# Nanobody design against a bacterial DUF1292 protein

The target is a bacterial DUF1292 domain-containing protein.

Target sequence: MPYRFEREARTPYSEVFIIEDEEGNEVGRVDIHFTPSVTYATLCVQDGMDEEAVQDLISQIDERLVMTTDPYREDFVVTVWKGREAGVYSDEDEETEEELDFEDTDNGHRR

Starting nanobody, numbered sequentially along the chain: QVQLVESGGGLVQAGGSLRLSCAASESLSSLIAVGWFRQAPGPEREFVATIFLRSGKEYYRNSVKGRFTISRDNAKNTVYLQMNNMKPEDTAVYYCAAETLDGSSETVGYNYWGQGTQVTVSS

A model of the two together, with the target as the first chain:
């Protein structure tokens, strides 16, 4: 199955994608770091994804996200973790709890 | 900008075969992937098959595995969907879609779509 990739962040030398299946269910995320020779990635996937599916996902990440950016990479090294996102913590979320306007009126922060 | 034109749709008896063609306005070597999607009456479009053009790797929806085959002809800039042993539930408008190297979108996926071709399978 072709995965969908939603870009969450991009720098000159890195990208972060949320990974969805064809039904729109989030199945993981990938953090990609481009170096002069080797491209490194950390791939986090749900526990239920079997080895064949992980290998397939890595191949799609390489072909669609890595080789399109750096076709001259010498190797693609992927560290795979299995699990679930426990939460997303940001400074901006705490700021918005105190007021209805998106103005910082105390020490809290918003997005 | 990529233009895609589907052809080969029509009426077929259950158990019959059709071959769809998707002609691309650009060389297939400039594309990441070409795939087929279909929409039956209703709001939801579903994935059918795709080919990744650098690796040659093919992906199929489970319900069409063993019946449908995706292929390409680089000289003609054309991708094909061979549909065998067709069933009434295969009745849909079939769309060709392409994924390109343009990475400006927040969502990486099929960026260009054809207008569709009707496939009808009679029982």
């Amino acid at each position: 199955m072709p995965y969908r990739f939603e870009r969450e962040a991009r720098t000159p030398y890195s990208e972060v994608f949320i990974i969805e299946d064809e039904e729109g269910n989030e199945v993981g995320r990938v953090d990609i770091h481009f170096t002069p020779s080797v491209t490194y990635a950390t791939l986090c996937v749900q526990d239920g994804m079997d080895e064949e599916a992980v290998q397939d996902l890595i191949s799609q990440i390489d072909e669609r996200l890595v080789m399109t950016t750096d076709p001259y990479r010498e190797d693609f090294v992927v560290t795979v973790w299995k699990g679930r996102e426990a939460g997303v913590y940001s400074d901006e979320d705490e700021e918005t709890e105190e007021e209805l306007d998106f103005e910082d009126t105390d020490n809290g922060h918003r997005r | 900008q990529v233009q895609l034109v589907e052809s080969g749709g029509g009426l077929v008896q259950a158990g019959g075969s059709l071959r769809l063609s998707c002609a691309a306005s650009e060389s297939l070597s400039s594309l990441i992937a070409v795939g087929w999607f279909r929409q039956a009456p209703g709001p939801e479009r579903e994935f059918v098959a795709t080919i990744f053009l650098r690796s040659g790797k093919e992906y199929y929806r489970n319900s069409v595995k063993g019946r449908f085959t995706i292929s390409r002809d680089n000289a003609k800039n054309t991708v094909y969907l061979q549909m065998n042993n067709m069933k009434p539930e295969d009745t849909a408008v079939y769309y060709c879609a392409a994924e390109t190297l343009d990475g400006s979108s927040e969502t990486v996926g099929y960026n260009y779509w054809g207008q569709g071709t009707q496939v009808t399978v009679s029982s």

All structures and binding effects described here are computed predictions, not measurements.

## Trial 1

With I32T+F52V+Y59F, the modelled interface deteriorates sharply. In the starting baseline, all three binder residues touch a target helix: Ile32 in CDR1 rests against Arg64 and Thr68, Phe52 in CDR2 covers Gln60, Glu63 and Arg64, and Tyr59 hydrogen-bonds to Asp56. The variant cannot be placed reliably. Two smaller side chains and a missing hydroxyl plausibly weaken its hold on the helix.

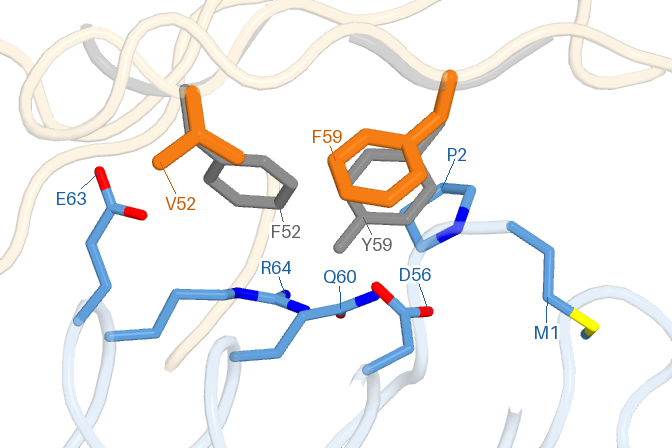
Y59F and F52V, overlaid on the baseline pose near target Asp56, Gln60, Glu63 and Arg64, with old side chains gray, new ones orange and target residues blue. Throughout, dashed lines are the polar contacts of just the one model drawn; some don't hold up in repeat predictions, and the text doesn't count them.

## Trial 2

The modelled interface deteriorates under F52H+S105Q+E106D, and the binding pose becomes uncertain. Binder Ser105 and Glu106, in CDR3, hold target Arg7 through their backbones, which other side chains could in principle preserve. The smaller, more polar histidine in place of Phe52 is therefore a reasonable suspect, though it is not tested alone.

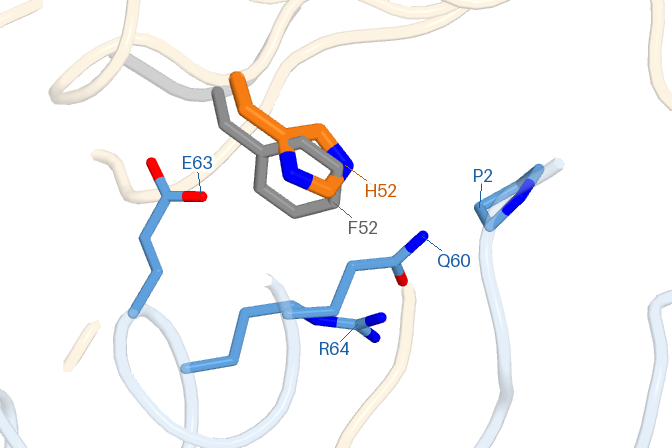
F52H beside target Gln60, Glu63 and Arg64.

## Trial 3

E99Q+S105Q+V108R causes a large deterioration of the modelled interface, leaving no dependable pose. Glutamine removes the charge that binder Glu99 uses in its salt bridge to target Arg64. Binder Val108 pairs its backbone with target Phe5 and nestles against Phe17 and Leu65, a hydrophobic patch that probably suits a long, charged arginine poorly.

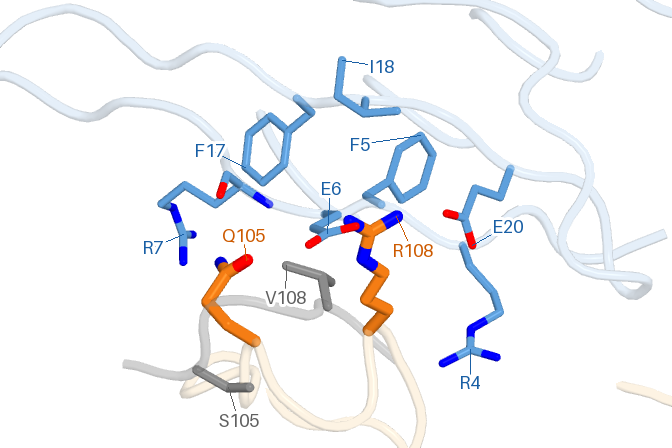
V108R and S105Q, superimposed on the baseline pose near target Phe5, Arg7 and Phe17.

## Trial 4

L101P improves the modelled interface and becomes the baseline. Binder position 101, in CDR3, touches target Thr68 both as leucine and as proline, so the contacts do not explain the gain. Proline restricts backbone rotation and may help hold the loop in its bound shape.

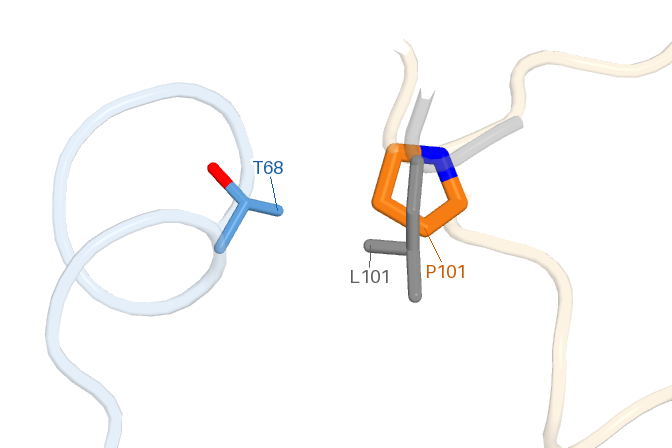
L101P next to target Thr68.

## Trial 5

Adding G103P+S105A+G109D improves the modelled interface again, and all three are carried forward. Binder position 103 keeps its backbone hydrogen bonds to target Arg7 and Arg10, and position 105 keeps its bond to Arg7. Where Gly109 only grazed target Arg64, Asp109 forms a salt bridge with target Arg4.

Elsewhere, binder Val108 gains a backbone hydrogen bond to target Arg64, while Pro101 leaves target Thr68 and contacts at the target's N-terminus shift. The new charge pair and a stiffer loop could both contribute.

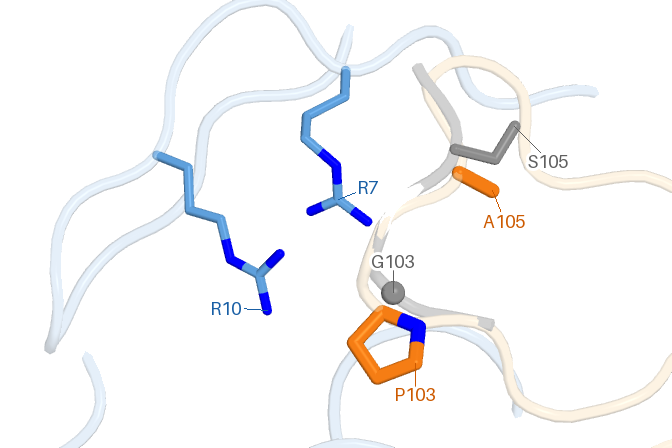
G103P and S105A with target Arg7 and Arg10.

## Trial 6

The modelled interface deteriorates markedly with I32P+Y59F+E99D. Binder Pro32 retains target Thr68 but loses Arg64, and Phe59 hardly reaches target Asp56. Binder Asp99 still forms the salt bridge to Arg64, but without the longer glutamate's packing. Keeping the charge pair is evidently not enough when contact along the helix thins.

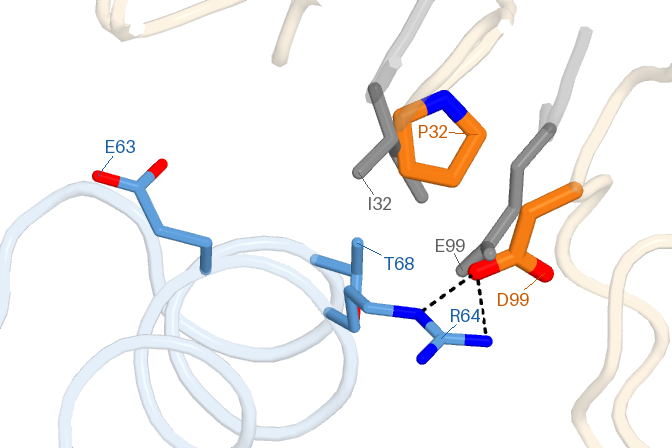
I32P and E99D near target Glu63, Arg64 and Thr68.

## Trial 7

K57S+Y59N+V108L also brings a steep deterioration of the modelled interface. Shortening binder Lys57 removes its hydrogen bond and packing with target Ser59, and binder Asn59 only brushes target Asp56. Binder Leu108 keeps the backbone bonds but exchanges packing against target Phe5 and Leu65 for Phe17. Binder Phe52 also loses target Gln60, consistent with CDR2 loosening from the helix.

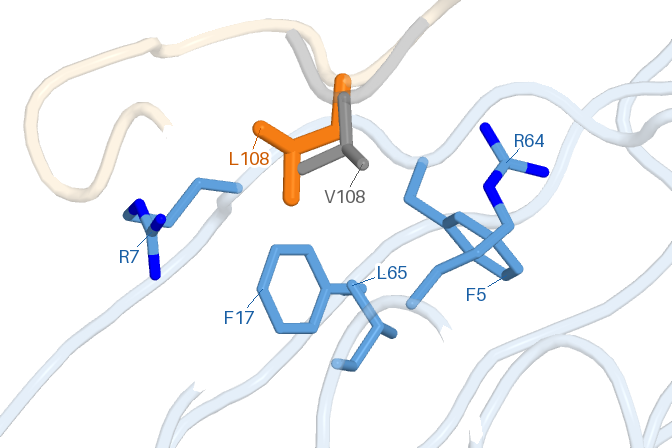
V108L among target Phe5, Phe17, Arg64 and Leu65.

## Trial 8

Under R54P+S55D+D109K, the modelled interface deteriorates severely and no pose is trustworthy. In the baseline, binder Arg54 lies against target Met67, Ser55 hydrogen-bonds to target Glu63, and Asp109 pairs with target Arg4. The variant would put aspartate beside glutamate and lysine beside arginine, so charge repulsion is a likely cause. Proline may also distort CDR2.

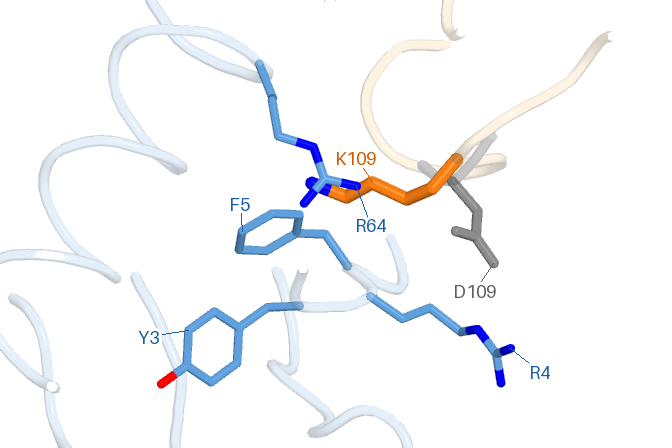
D109K, overlaid on the baseline pose near target Tyr3, Arg4, Phe5 and Arg64.

## Trial 9

R54Q+E99D+V108A makes the modelled interface deteriorate greatly, with no reliable placement. All three binder side chains shrink: position 54 had touched target Met67, position 99 Arg64, and position 108 Phe5 and Leu65. Alanine can still form backbone hydrogen bonds, but probably leaves valine's hydrophobic niche underfilled.

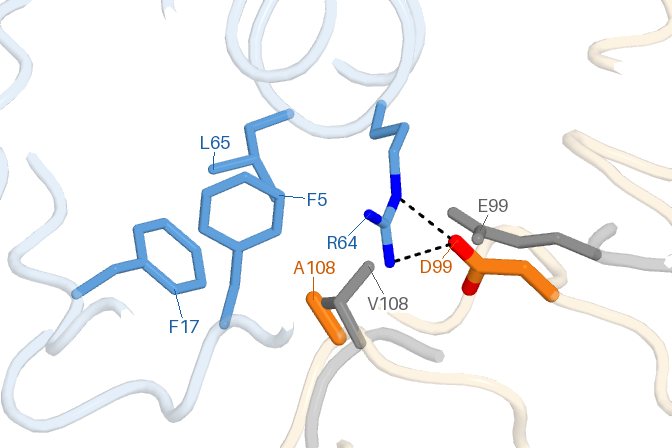
V108A and E99D near target Phe5, Phe17, Arg64 and Leu65.

## Trial 10

With F52M+D102I+V108I, the modelled interface deteriorates. Binder Met52 reaches the same helix residues as phenylalanine, and Ile108 keeps valine's contacts while adding target Phe17. Binder Ile102 loses aspartate's faint contact with target Arg7, and neighbouring Pro103 loses its hydrogen bond to that arginine. These small changes do not clearly explain the result, but touching more residues need not mean fitting better.

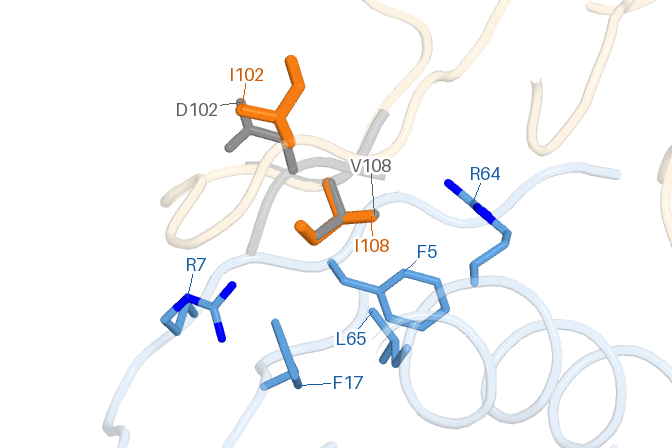
V108I and D102I with target Phe5, Arg7, Phe17 and Leu65.

## Trial 11

A large deterioration of the modelled interface follows I32F+F52H+Y59I, and the pose is unresolved. The binder's helix contacts all change shape: a bulky ring replaces Ile32 at target Arg64 and Thr68, a polar ring replaces Phe52, and a branched chain replaces Tyr59 at target Asp56. A poor fit is plausible, though no single substitution can be blamed.

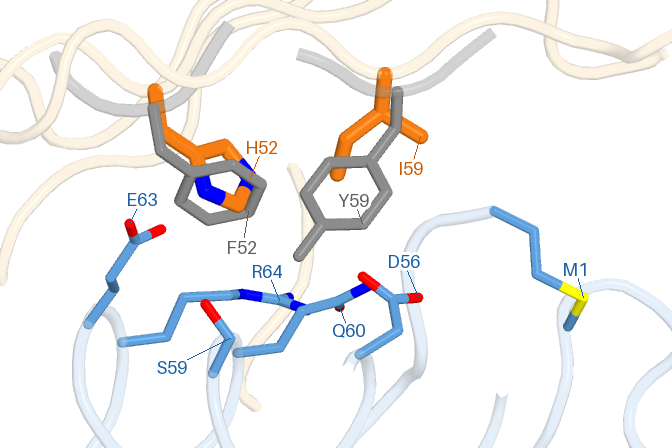
F52H and Y59I along target Asp56, Ser59, Gln60, Glu63 and Arg64.

## Trial 12

The modelled interface deteriorates heavily with I32V+R54N+E99V, again without a dependable pose. Valine at binder position 99 cannot form the salt bridge to target Arg64, and the shorter Val32 may cover that arginine less well. Binder Asn54 has less reach toward target Met67. Weakening two contacts to Arg64 at once may be especially costly.

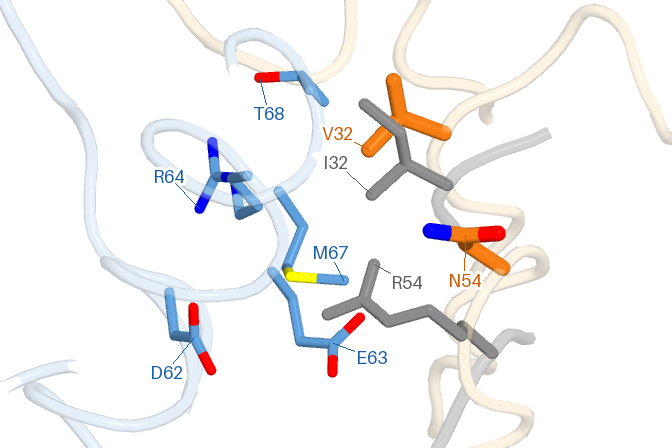
I32V and R54N near target Glu63, Arg64, Met67 and Thr68.

## Trial 13

S55K+D102A+S104V leads to a pronounced deterioration of the modelled interface. Binder Lys55 gains a salt bridge to target Asp62 but gives up serine's hydrogen bond to Glu63. Binder positions 102 and 104 remain marginal near target Arg7 and Arg10. Hydrogen bonds from binder Lys57 to target Ser59 and from binder Val108 to target Arg64 also disappear, so the new charge pair apparently fails to offset the losses.

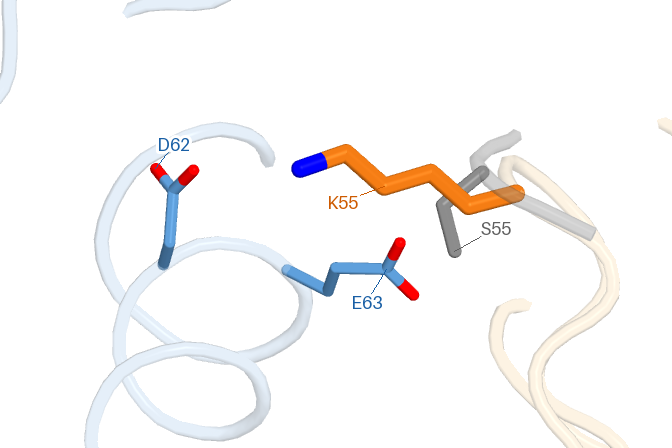
S55K beside target Asp62 and Glu63.

## Trial 14

L53F+E106D+T107V improves the modelled interface and sets a new baseline. Binder Phe53 lightly touches target Glu63, where leucine had no stable contact. Asp106 preserves the backbone pairing with target Arg7, suggesting that E106D was not the main problem in trial 2. Binder Val107 stays against target Arg4 but loses threonine's hydrogen bond to Glu6.

Backbone bonds from binder Pro103 to target Arg7 and from binder Val108 to target Arg64 also go, so the contacts leave the gain unexplained. Valine's preference for extended backbones might help CDR3 lie along the target strand.

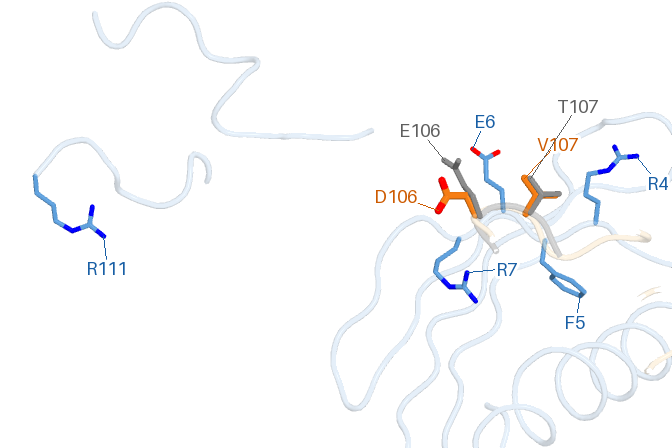
T107V and E106D along target Arg4, Phe5, Glu6 and Arg7.

## Trial 15

With R54G+S104D+D109Y, the modelled interface improves, and this design becomes the baseline. Binder Tyr109 trades the salt bridge with target Arg4 for broad packing across Pro2, Tyr3 and Arg4. Binder Thr50 regains target Pro2, and Val108 recovers its bond to target Arg64.

Binder Gly54 gives up arginine's backbone bond to target Glu63 and its packing against Glu63 and Met67, so those contacts appear dispensable. Binder Asp104 only skims target Arg7, though their charges are complementary. The tyrosine is the most visible gain, but it is not isolated.

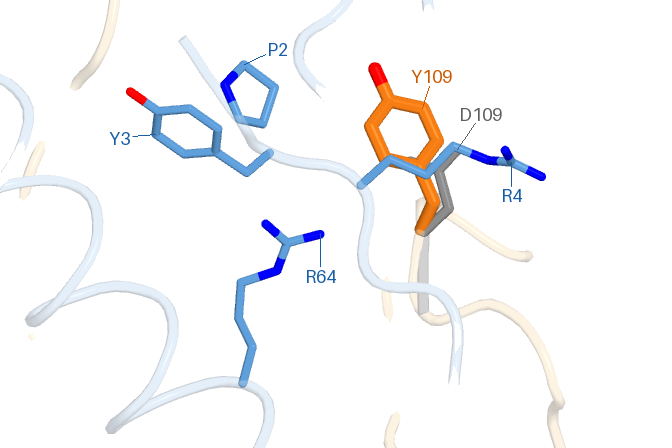
D109Y with target Pro2, Tyr3, Arg4 and Arg64.

## Trial 16

F53Y+Y109L+Y110W makes the modelled interface deteriorate sharply. Binder Leu109 retains only target Arg4, losing Pro2 and Tyr3. Binder Tyr53 remains peripheral at target Glu63, and Trp110 touches target Pro2 as tyrosine did. Binder Thr50 also loses Pro2, and Lys57 its bond to target Ser59, although Gly54 gains one to Glu63. Reduced coverage of the target's N-terminus is a plausible cause.

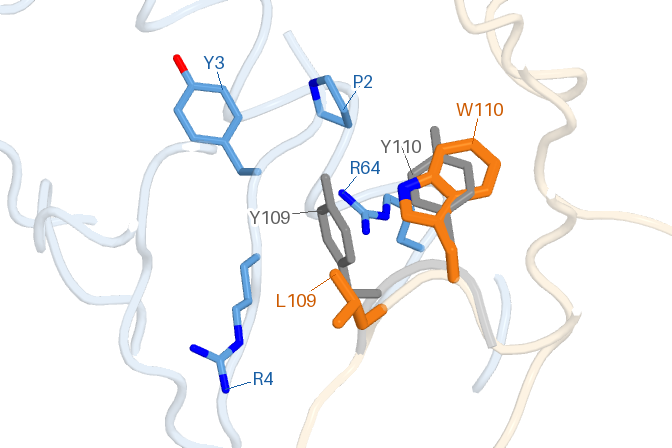
Y109L and Y110W near target Pro2, Tyr3 and Arg4.

## Trial 17

The modelled interface deteriorates substantially under E99W+V107Y+Y110M. Binder Trp99 lies against target Phe5 and Arg64 but cannot form the salt bridge. Binder Tyr107 adds target Glu6, while Met110 lets go of target Pro2. Binder Phe47, Thr50 and Phe52 lose target Met1, Pro2 and Gln60 respectively, suggesting that the added bulk disturbs how the nanobody sits.

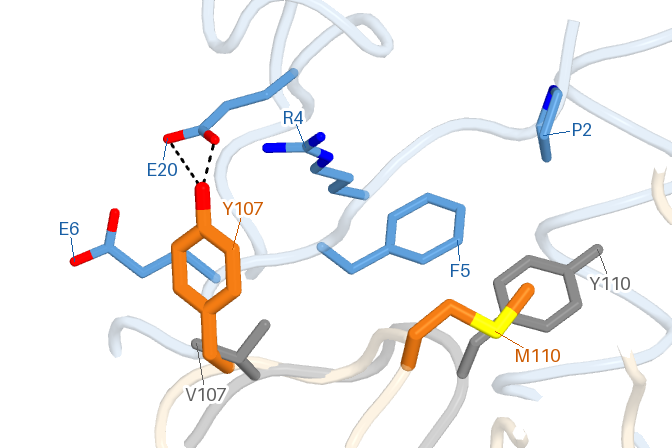
V107Y and Y110M near target Pro2, Arg4 and Glu6.

## Trial 18

After P103E+V107T+Y109G, the modelled interface deteriorates. Binder Glu103 adds a backbone hydrogen bond to target Arg7, and Thr107 restores the bond to target Glu6 while leaving Arg4. Binder Gly109, however, abandons target Pro2, Tyr3 and Arg4, and Val108 loses its bond to target Arg64. The new hydrogen bonds seem not to repay the lost packing and, perhaps, the lost loop rigidity.

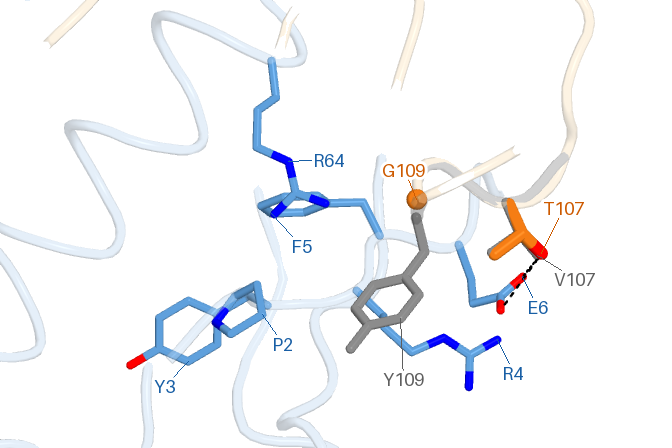
V107T and Y109G with target Pro2, Tyr3, Arg4 and Glu6.

## The final design

The best design comes from trial 15. Relative to the start it carries L53F+R54G+L101P+G103P+S104D+S105A+E106D+T107V+G109Y. Its modelled interface is greatly improved, and its pose is predicted with confidence.

Final sequence: QVQLVESGGGLVQAGGSLRLSCAASESLSSLIAVGWFRQAPGPEREFVATIFFGSGKEYYRNSVKGRFTISRDNAKNTVYLQMNNMKPEDTAVYYCAAETPDPDADVVYYNYWGQGTQVTVSS

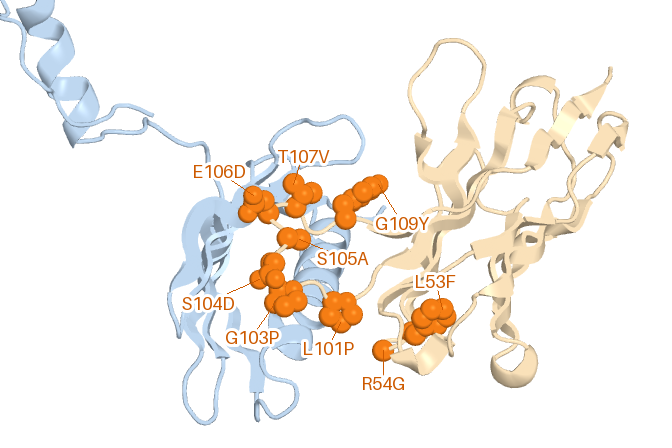
The final complex, with the target pale blue, the binder pale orange and side chains that differ from the start shown as orange spheres.

## What this target wants from a binder

The predictions favor a binder that holds the target's first strand, its N-terminal loop and the neighbouring helix together. Most substitutions were tested in groups, so individual preferences are inferences.

Along the strand, CDR3 binds largely through its backbone: binder Pro103 to target Arg10, Ala105 and Asp106 to Arg7, and Val108 to Phe5. The favored loop has prolines at 101 and 103, a valine at 107 against target Arg4, and a compact valine at 108 against target Phe5 and Leu65. Variants with alanine, leucine, isoleucine or arginine at 108 all fare worse.

At the target's N-terminus, the predictions favor aromatic coverage. Binder Tyr109 spans target Pro2, Tyr3 and Arg4, while Tyr110, Thr50 and framework Phe47 gather around Pro2. Binder framework Arg61 adds a salt bridge to target Glu22.

On the helix, the starting residues remain favored. Binder Glu99 supplies a negative charge with enough reach for target Arg64, Phe52 lays a nonpolar ring across target Gln60, Glu63 and Arg64, and Ile32 meets target Thr68. Binder Ser55 and Lys57 hydrogen-bond to target Glu63 and Ser59, and binder Tyr59 rests on target Asp56. Binder position 54 needs no side chain.

The predictions argue against shrinking or neutralizing these helix contacts, placing like charges beside target Glu63 or Arg4, and stripping the ring from binder position 109. An extra salt bridge or hydrogen bond is unlikely to help if it comes at the expense of the existing fit.